Interviewer: What surface does this minibinder cover on its target, prostaglandin E synthase 2 from asterids?

Designer: A mostly helical face, with a hydrophobic middle and charged residues around the rim. Every structure and outcome here is predicted, and none rests on a binding measurement.

Interviewer: The target sequence is: MAMYFVSTKLKKKHNITDERAALYEAAETWVDALKGREFLGGAKPNLADLAVYGVLRPIRYLKSGRDMVERTRIGDWYADADA

The 74-residue binder starts as: MSALLAAAKAKPKNKRDDELVEFGEVLYKILDKQIENLKKKGGSPKAKEIIAGIQIAKKILELAIELEILEDAN

Predicted complex (target, then binder):
Amino acid sequence: MAMYFVSTKLKKKHNITDERAALYEAAETWVDALKGREFLGGAKPNLADLAVYGVLRPIRYLKSGRDMVERTRIGDWYADADA
Amino acid sequence: MSALLAAAKAKPKNKRDDELVEFGEVLYKILDKQIENLKKKGGSPKAKEIIAGIQIAKKILELAIELEILEDAN
Repeated sequence: MAMYFVSTKLKKKHNITDERAALYEAAETWVDALKGREFLGGAKPNLADLAVYGVLRPIRYLKSGRDMVERTRIGDWYADADA
Repeated sequence: MSALLAAAKAKPKNKRDDELVEFGEVLYKILDKQIENLKKKGGSPKAKEIIAGIQIAKKILELAIELEILEDAN
């Protein structure tokens, strides 16, 4: 029931590295899915582009999101989408 | 009660963490609703590609908030 956002302290220590890797992998997966296009929708953003942008905009102020933007190619995509 | 609210109650009293959980819950429900609506349109390749993209958005949201809370707990 509370599994999505709840963890134990023991799992936290072992899972932090895995969770970080998973976050960066998800970010890279998004960029790979674009296949060189500006947006998943091609020349115009589709609903998925809006969803990803809508998630990135608030979380980039978090340490986790800032690090993700700095460490993965999704940061370049977000900068272009914001413009 | 959502998983986000249960997680907030289980953590040390940190108002910022509580606000992050509440925000994540709201946005996560919005993304789920969009996926449900797309699934009702059937299985077109375009709809499936959009669903896959929204699933990536959901993963990023979950992992960023969970990682932020985990690192704050240290």

How do they fit together?

Designer: The binder's third helix makes most of the contacts, running from target R37 and L40 to target I16 and R20. Its second helix lies alongside, covering target L47, A51, V55, P58 and L62. Each design is compared with the baseline, meaning the best binder so far.

Interviewer: True or false: E71N would cost the binder some of its binding.

Designer: False; predicted binding is retained. Binder E71, near the end of the third helix, forms a salt bridge with target R20, whereas the shorter, neutral asparagine only grazes target I16 and R20. The bridge appears dispensable here. The baseline stays.

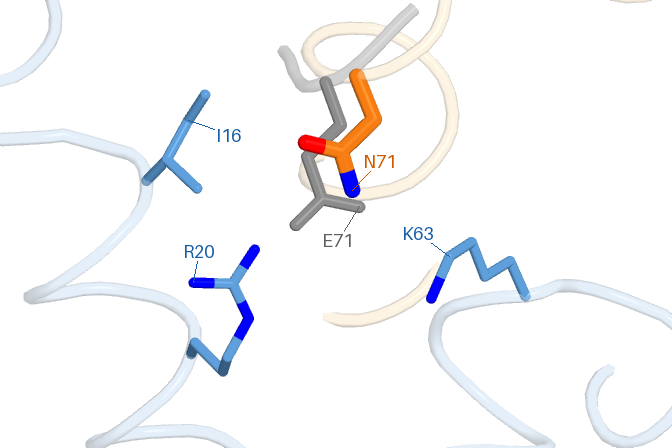
E71N beside target I16, R20 and K63, with the old side chain gray, the new one orange and target residues blue. Dashes in these pictures mark polar contacts in a single prediction; some don't hold up in repeat predictions, and the text doesn't count them.

Interviewer: Comment on whether A57R/L70Y favours or disfavours binding.

Designer: It strongly disfavours predicted binding and is dropped. Binder A57 sits against target A51 and V52, and binder L70 against target I16. The variant cannot be placed reliably, so its contacts are unknown. A long, charged arginine plausibly fits badly in the hydrophobic middle, but the tyrosine may share the blame.

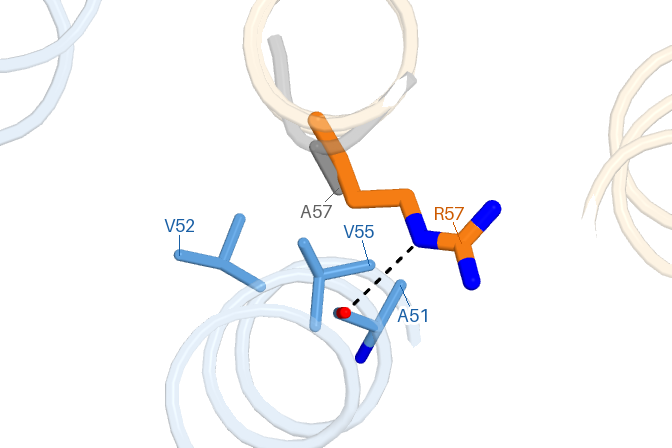
A57R with target A51, V52 and V55.

Interviewer: How does E71K/A73N compare with the baseline in affinity?

Designer: It matches closely in the predictions, so the baseline stands. Lysine at binder 71 gives up the bridge to target R20 and finds no lasting partner. Binder 73 trades a glancing contact with target K12 for others around target R20 and K63. This end of the helix seems tolerant.

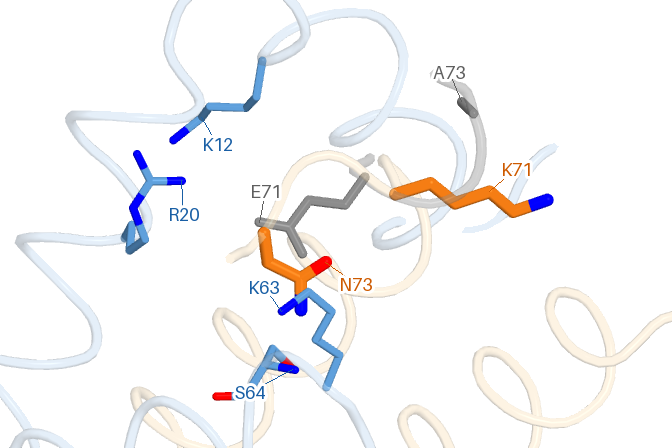
E71K/A73N with target K12, R20, K63 and S64.

Interviewer: Would L38V/E66Y hurt the binder's grip?

Designer: No, it is predicted to improve it, and both replacements enter the baseline. Binder E66 lies against target F5 and close to the like charge of target E19. Tyrosine instead rests against that glutamate, so relief of repulsion is a plausible reason. Binder 38, in the second helix, only brushes target L47 either way, though neither replacement is tested alone.

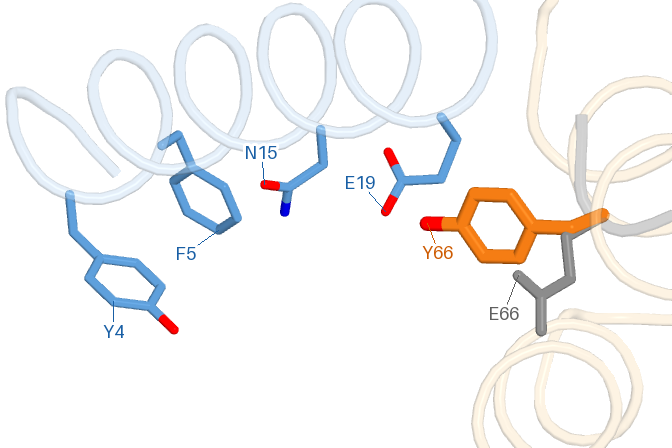
E66Y with target Y4, F5, N15 and E19.

Interviewer: Verdict on A73E?

Designer: Neutral, by prediction, and not kept. Neither alanine nor glutamate holds a contact from this spot near the binder's end, so the added charge apparently has little to act on.

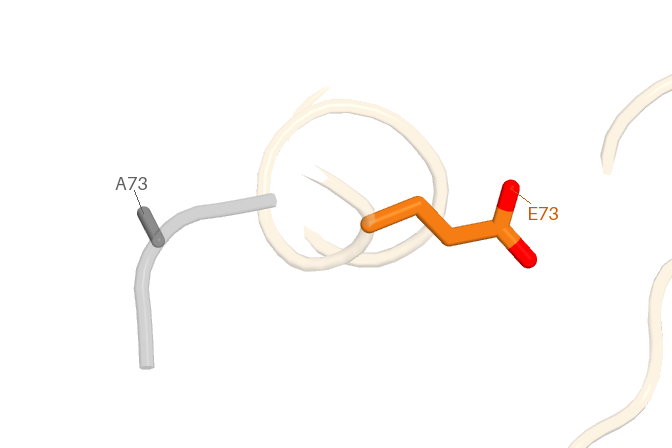
A73E with the old binder laid onto the new pose and no target residue close enough to draw.

Interviewer: Does E68Q push affinity up or down?

Designer: Up, as computed, and it joins the baseline. Binder E68 touches target L62 and K63 and hydrogen-bonds to the backbone of target K63 and S64. Glutamine keeps just the L62 contact and the K63 backbone bond. The contacts don't explain the gain, although a neutral amide may be easier to shield from water than a charge.

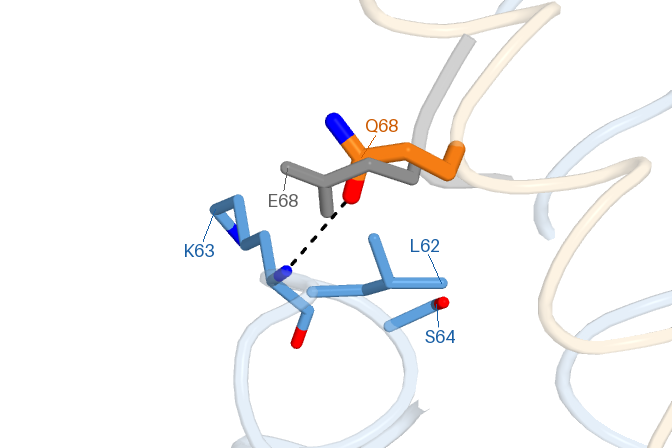
E68Q with target L62, K63 and S64.

Interviewer: True or false: L27F/I50H/Y66M/D72G would cost some binding.

Designer: True, the predicted loss is large, and none is kept. Binder F27 reaches target G54 as well as V55, binder 50 and 66 still meet target N46 and E19 respectively, and binder G72 merely skims target K63. Elsewhere, binder Q34 loses target L47, and binder I54 loses target A51. The new rings may disturb that patch, but no single cause is isolated.

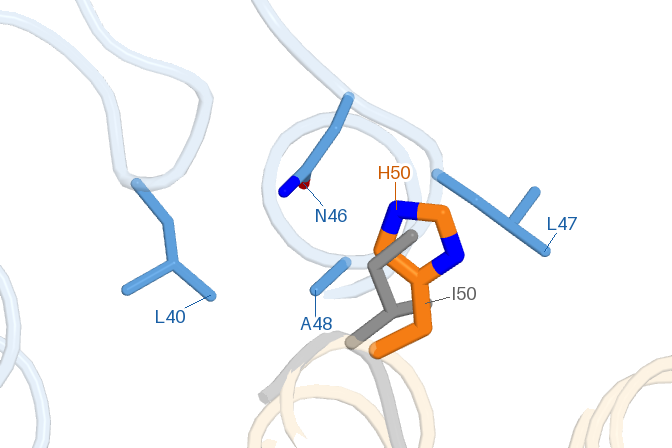
I50H with target L40, N46, L47 and A48.

Interviewer: Does Q34A/L67I favour or disfavour binding?

Designer: Neither, in the predictions, so the baseline holds. Alanine at binder 34 hardly reaches target L47, which glutamine leans on. Isoleucine at binder 67 lets go of target I16 but keeps target E19, R20, L23 and S64. The surrendered contacts seem to matter little on their own.

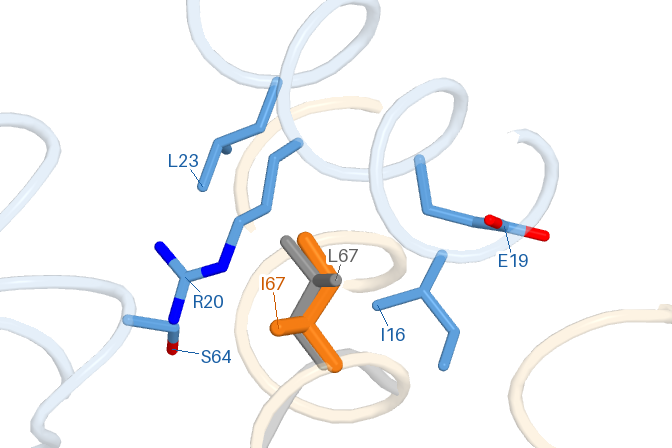
L67I with target I16, E19, R20, L23 and S64.

Interviewer: How does the affinity of L63K/L67Q compare with the baseline's?

Designer: It is expected to be about equal, and the pair is not adopted. Lysine at binder 63 preserves leucine's contacts with target A22 and L23 while forming a salt bridge to target E19. Glutamine at binder 67 leaves target L23 but hydrogen-bonds to the backbone of target I16 and R20. The polar gains may simply offset lost hydrophobic packing.

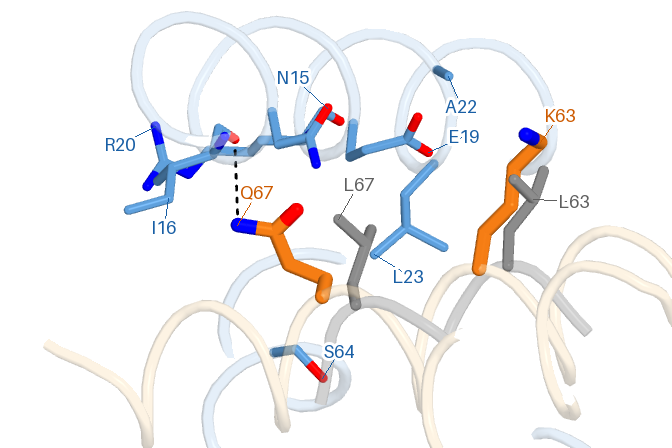
L63K/L67Q with target I16, E19, R20, A22 and L23.

Interviewer: Would M1P/I30T/L67I/L70V hurt the grip?

Designer: No, the modelled grip improves, and all four are carried forward. Binder 1, at the chain's start, and 30, in the second helix, make no stable target contact before or after. Binder I67 again releases target I16, while binder V70 touches it as leucine does. These contacts leave the gain unexplained, and no one replacement can take the credit.

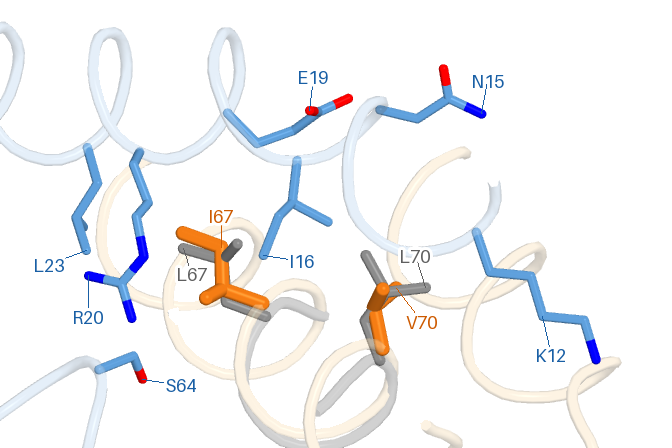
L67I/L70V with target I16, E19, R20, L23 and S64.

Interviewer: Verdict on G53V?

Designer: Highly detrimental to predicted binding, so glycine stays. Binder G53, in the third helix, lightly touches target W30, A48 and V52. Valine presses against target W30, L40 and A48, but binder I54 loses target A51 and binder I56 loses target W30. The branched side chain probably acts as a wedge where glycine lets the helix lie close.

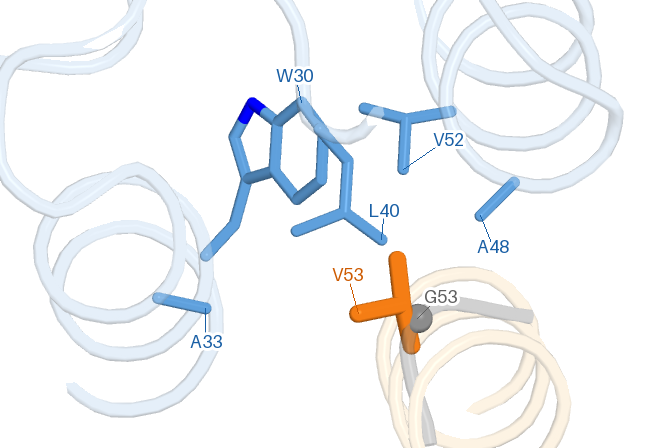
G53V with target W30, A33, L40, A48 and V52.

Interviewer: Does A57G move affinity up or down?

Designer: Neither direction, it seems from the predictions. Alanine nestles against target A51 and V52, while glycine only brushes target V52 and V55. Losing a methyl group here appears affordable, but the baseline keeps alanine.

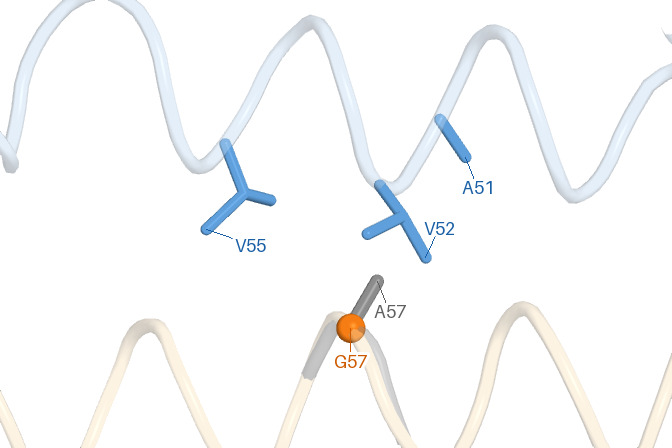
A57G with target A51, V52 and V55.

Interviewer: True or false: A57F/K59L/L61V/L63R would cost some binding.

Designer: True, predicted binding falls sharply, and the set is discarded. Binder F57 reaches target W30, V52, V55, L56 and I74. Binder 59 and 61 keep their partners, and binder R63 bridges to target E19. Meanwhile, binder L27, L31 and Q34 lose target V55, A51 and L47 respectively. The phenyl ring may displace the second helix, though its effect is not isolated.

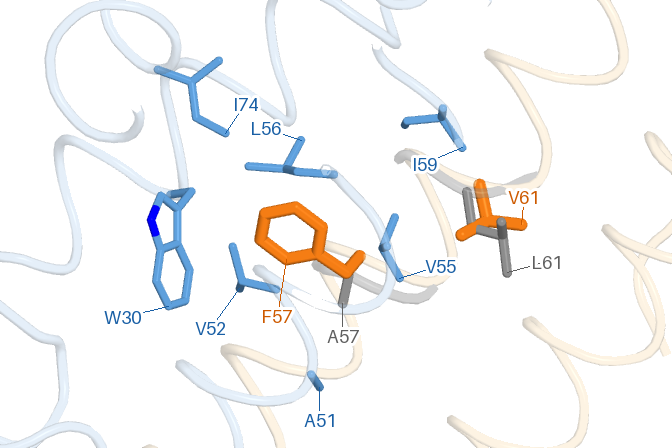
A57F/L61V with target W30, A51, V52, V55, L56 and I74.

Interviewer: Comment on whether F23Q/I56Y/I65F/E71W favours binding.

Designer: It heavily disfavours computed binding, leaving the baseline unchanged. Glutamine at binder 23 loses the ring's contact with target P58. Binder Y56 still meets target T29 and W30, binder F65 gains a hold on target I59 and L62, and binder W71 exchanges the bridge to target R20 for contact with target K63. Aromatic rings suit proline, so losing that pairing may matter, as may the added bulk elsewhere.

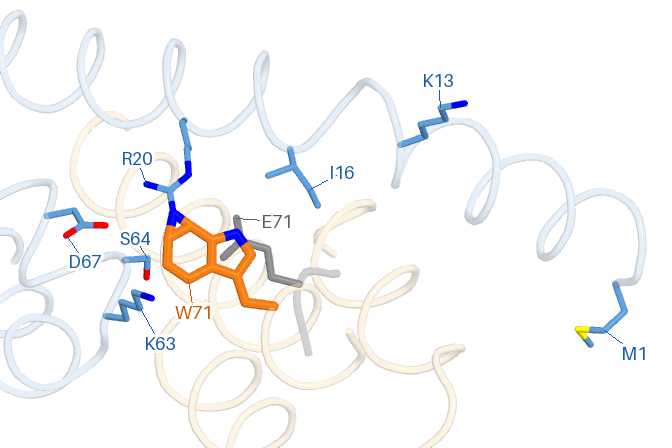
E71W with target I16, R20, K63 and S64.

Interviewer: Where does A64L/E71V stand against the baseline in affinity?

Designer: It is predicted to fall far short and is set aside. Binder A64 touches target I59 and makes a backbone hydrogen bond to target S64. Leucine keeps both and reaches target L23 and M68, but binder I60 loses target V55. Binder V71 gives up target I16 and R20. Since earlier replacements at 71 are tolerated, crowding at 64 is the likelier cause, though unproven.

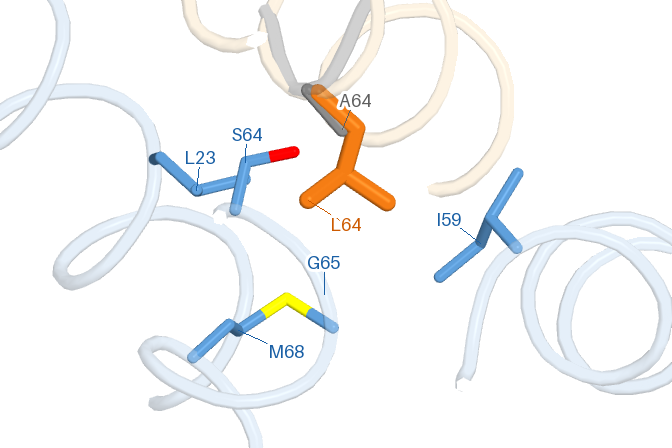
A64L with target L23, I59, S64, G65 and M68.

Interviewer: Would I54L weaken the grip?

Designer: No, binding is expected to hold steady, and the baseline keeps isoleucine. Leucine retains target L47 and A48, although target A51 slips away from both binder 54 and binder L31. A hydrophobic side chain of the same size seems sufficient.

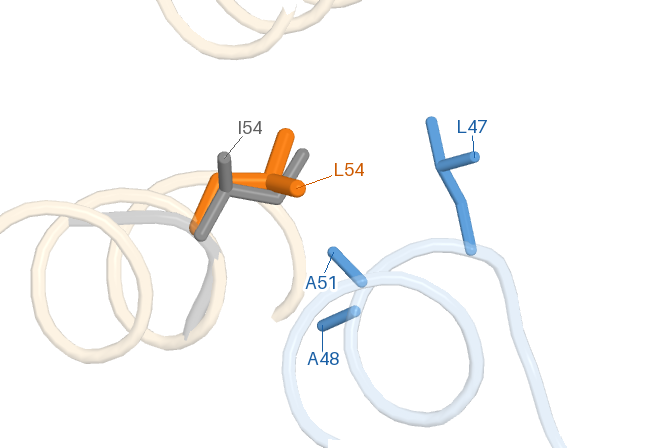
I54L with target L47, A48 and A51.

Interviewer: Verdict on L20H/L31V/E71S/N74G?

Designer: Severely detrimental, as modelled, and not kept. Binder H20 still meets target L62, but the shorter binder V31 no longer reaches target A51. Binder S71 loses the bridge to target R20, and the terminal G74 leaves target K13. Binder Q34 and I50 also lose target L47, and binder I60 loses target V55. The damage may be cumulative.

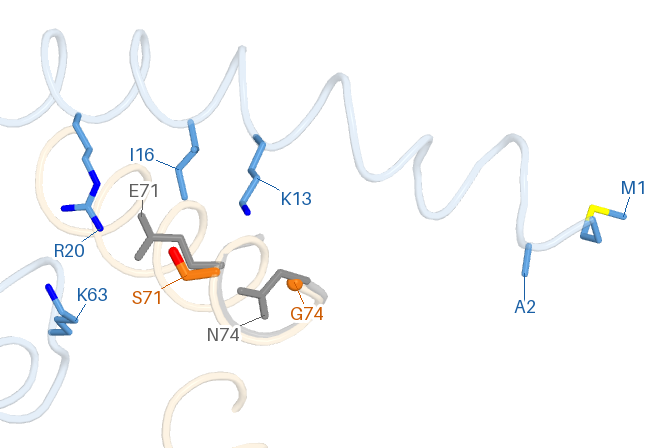
E71S/N74G with target K13, I16, R20 and K63.

Interviewer: Which design is best overall?

Designer: The one carrying M1P/I30T/L38V/E66Y/L67I/E68Q/L70V. Its predicted binding is far better than the starting binder's, and its interface is modelled with confidence.

Its sequence is: PSALLAAAKAKPKNKRDDELVEFGEVLYKTLDKQIENVKKKGGSPKAKEIIAGIQIAKKILELAIYIQIVEDAN

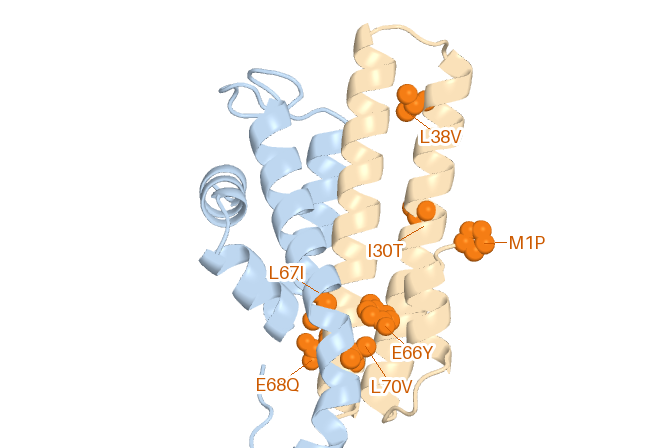
The whole final complex, with the target pale blue, the binder pale orange and side chains that differ from the start as orange spheres.

Interviewer: What does this target want from a binder?

Designer: The predictions favour a hydrophobic stripe on the third helix, with binder I50, I54, I56, I60 and L61 covering the target from L47 and A48 across W30 to V55 and L23. Binder L20, F23, L27 and L31 support it from the second helix. Designs that alter those supports fare badly, though always with other replacements present.

Within the stripe, they favour small residues: glycine at binder 53, alanine or glycine at 57, and probably alanine at 64. Toward the rim, they favour glutamine over glutamate at binder 68 and, less certainly, an uncharged residue such as tyrosine at 66, facing target E19. Binder 63, 67, 71 and 73 can accept polar side chains. The main thing to avoid appears to be bulk where the helix lies closest to the target, since a larger residue can gain contacts of its own while its neighbours lose theirs.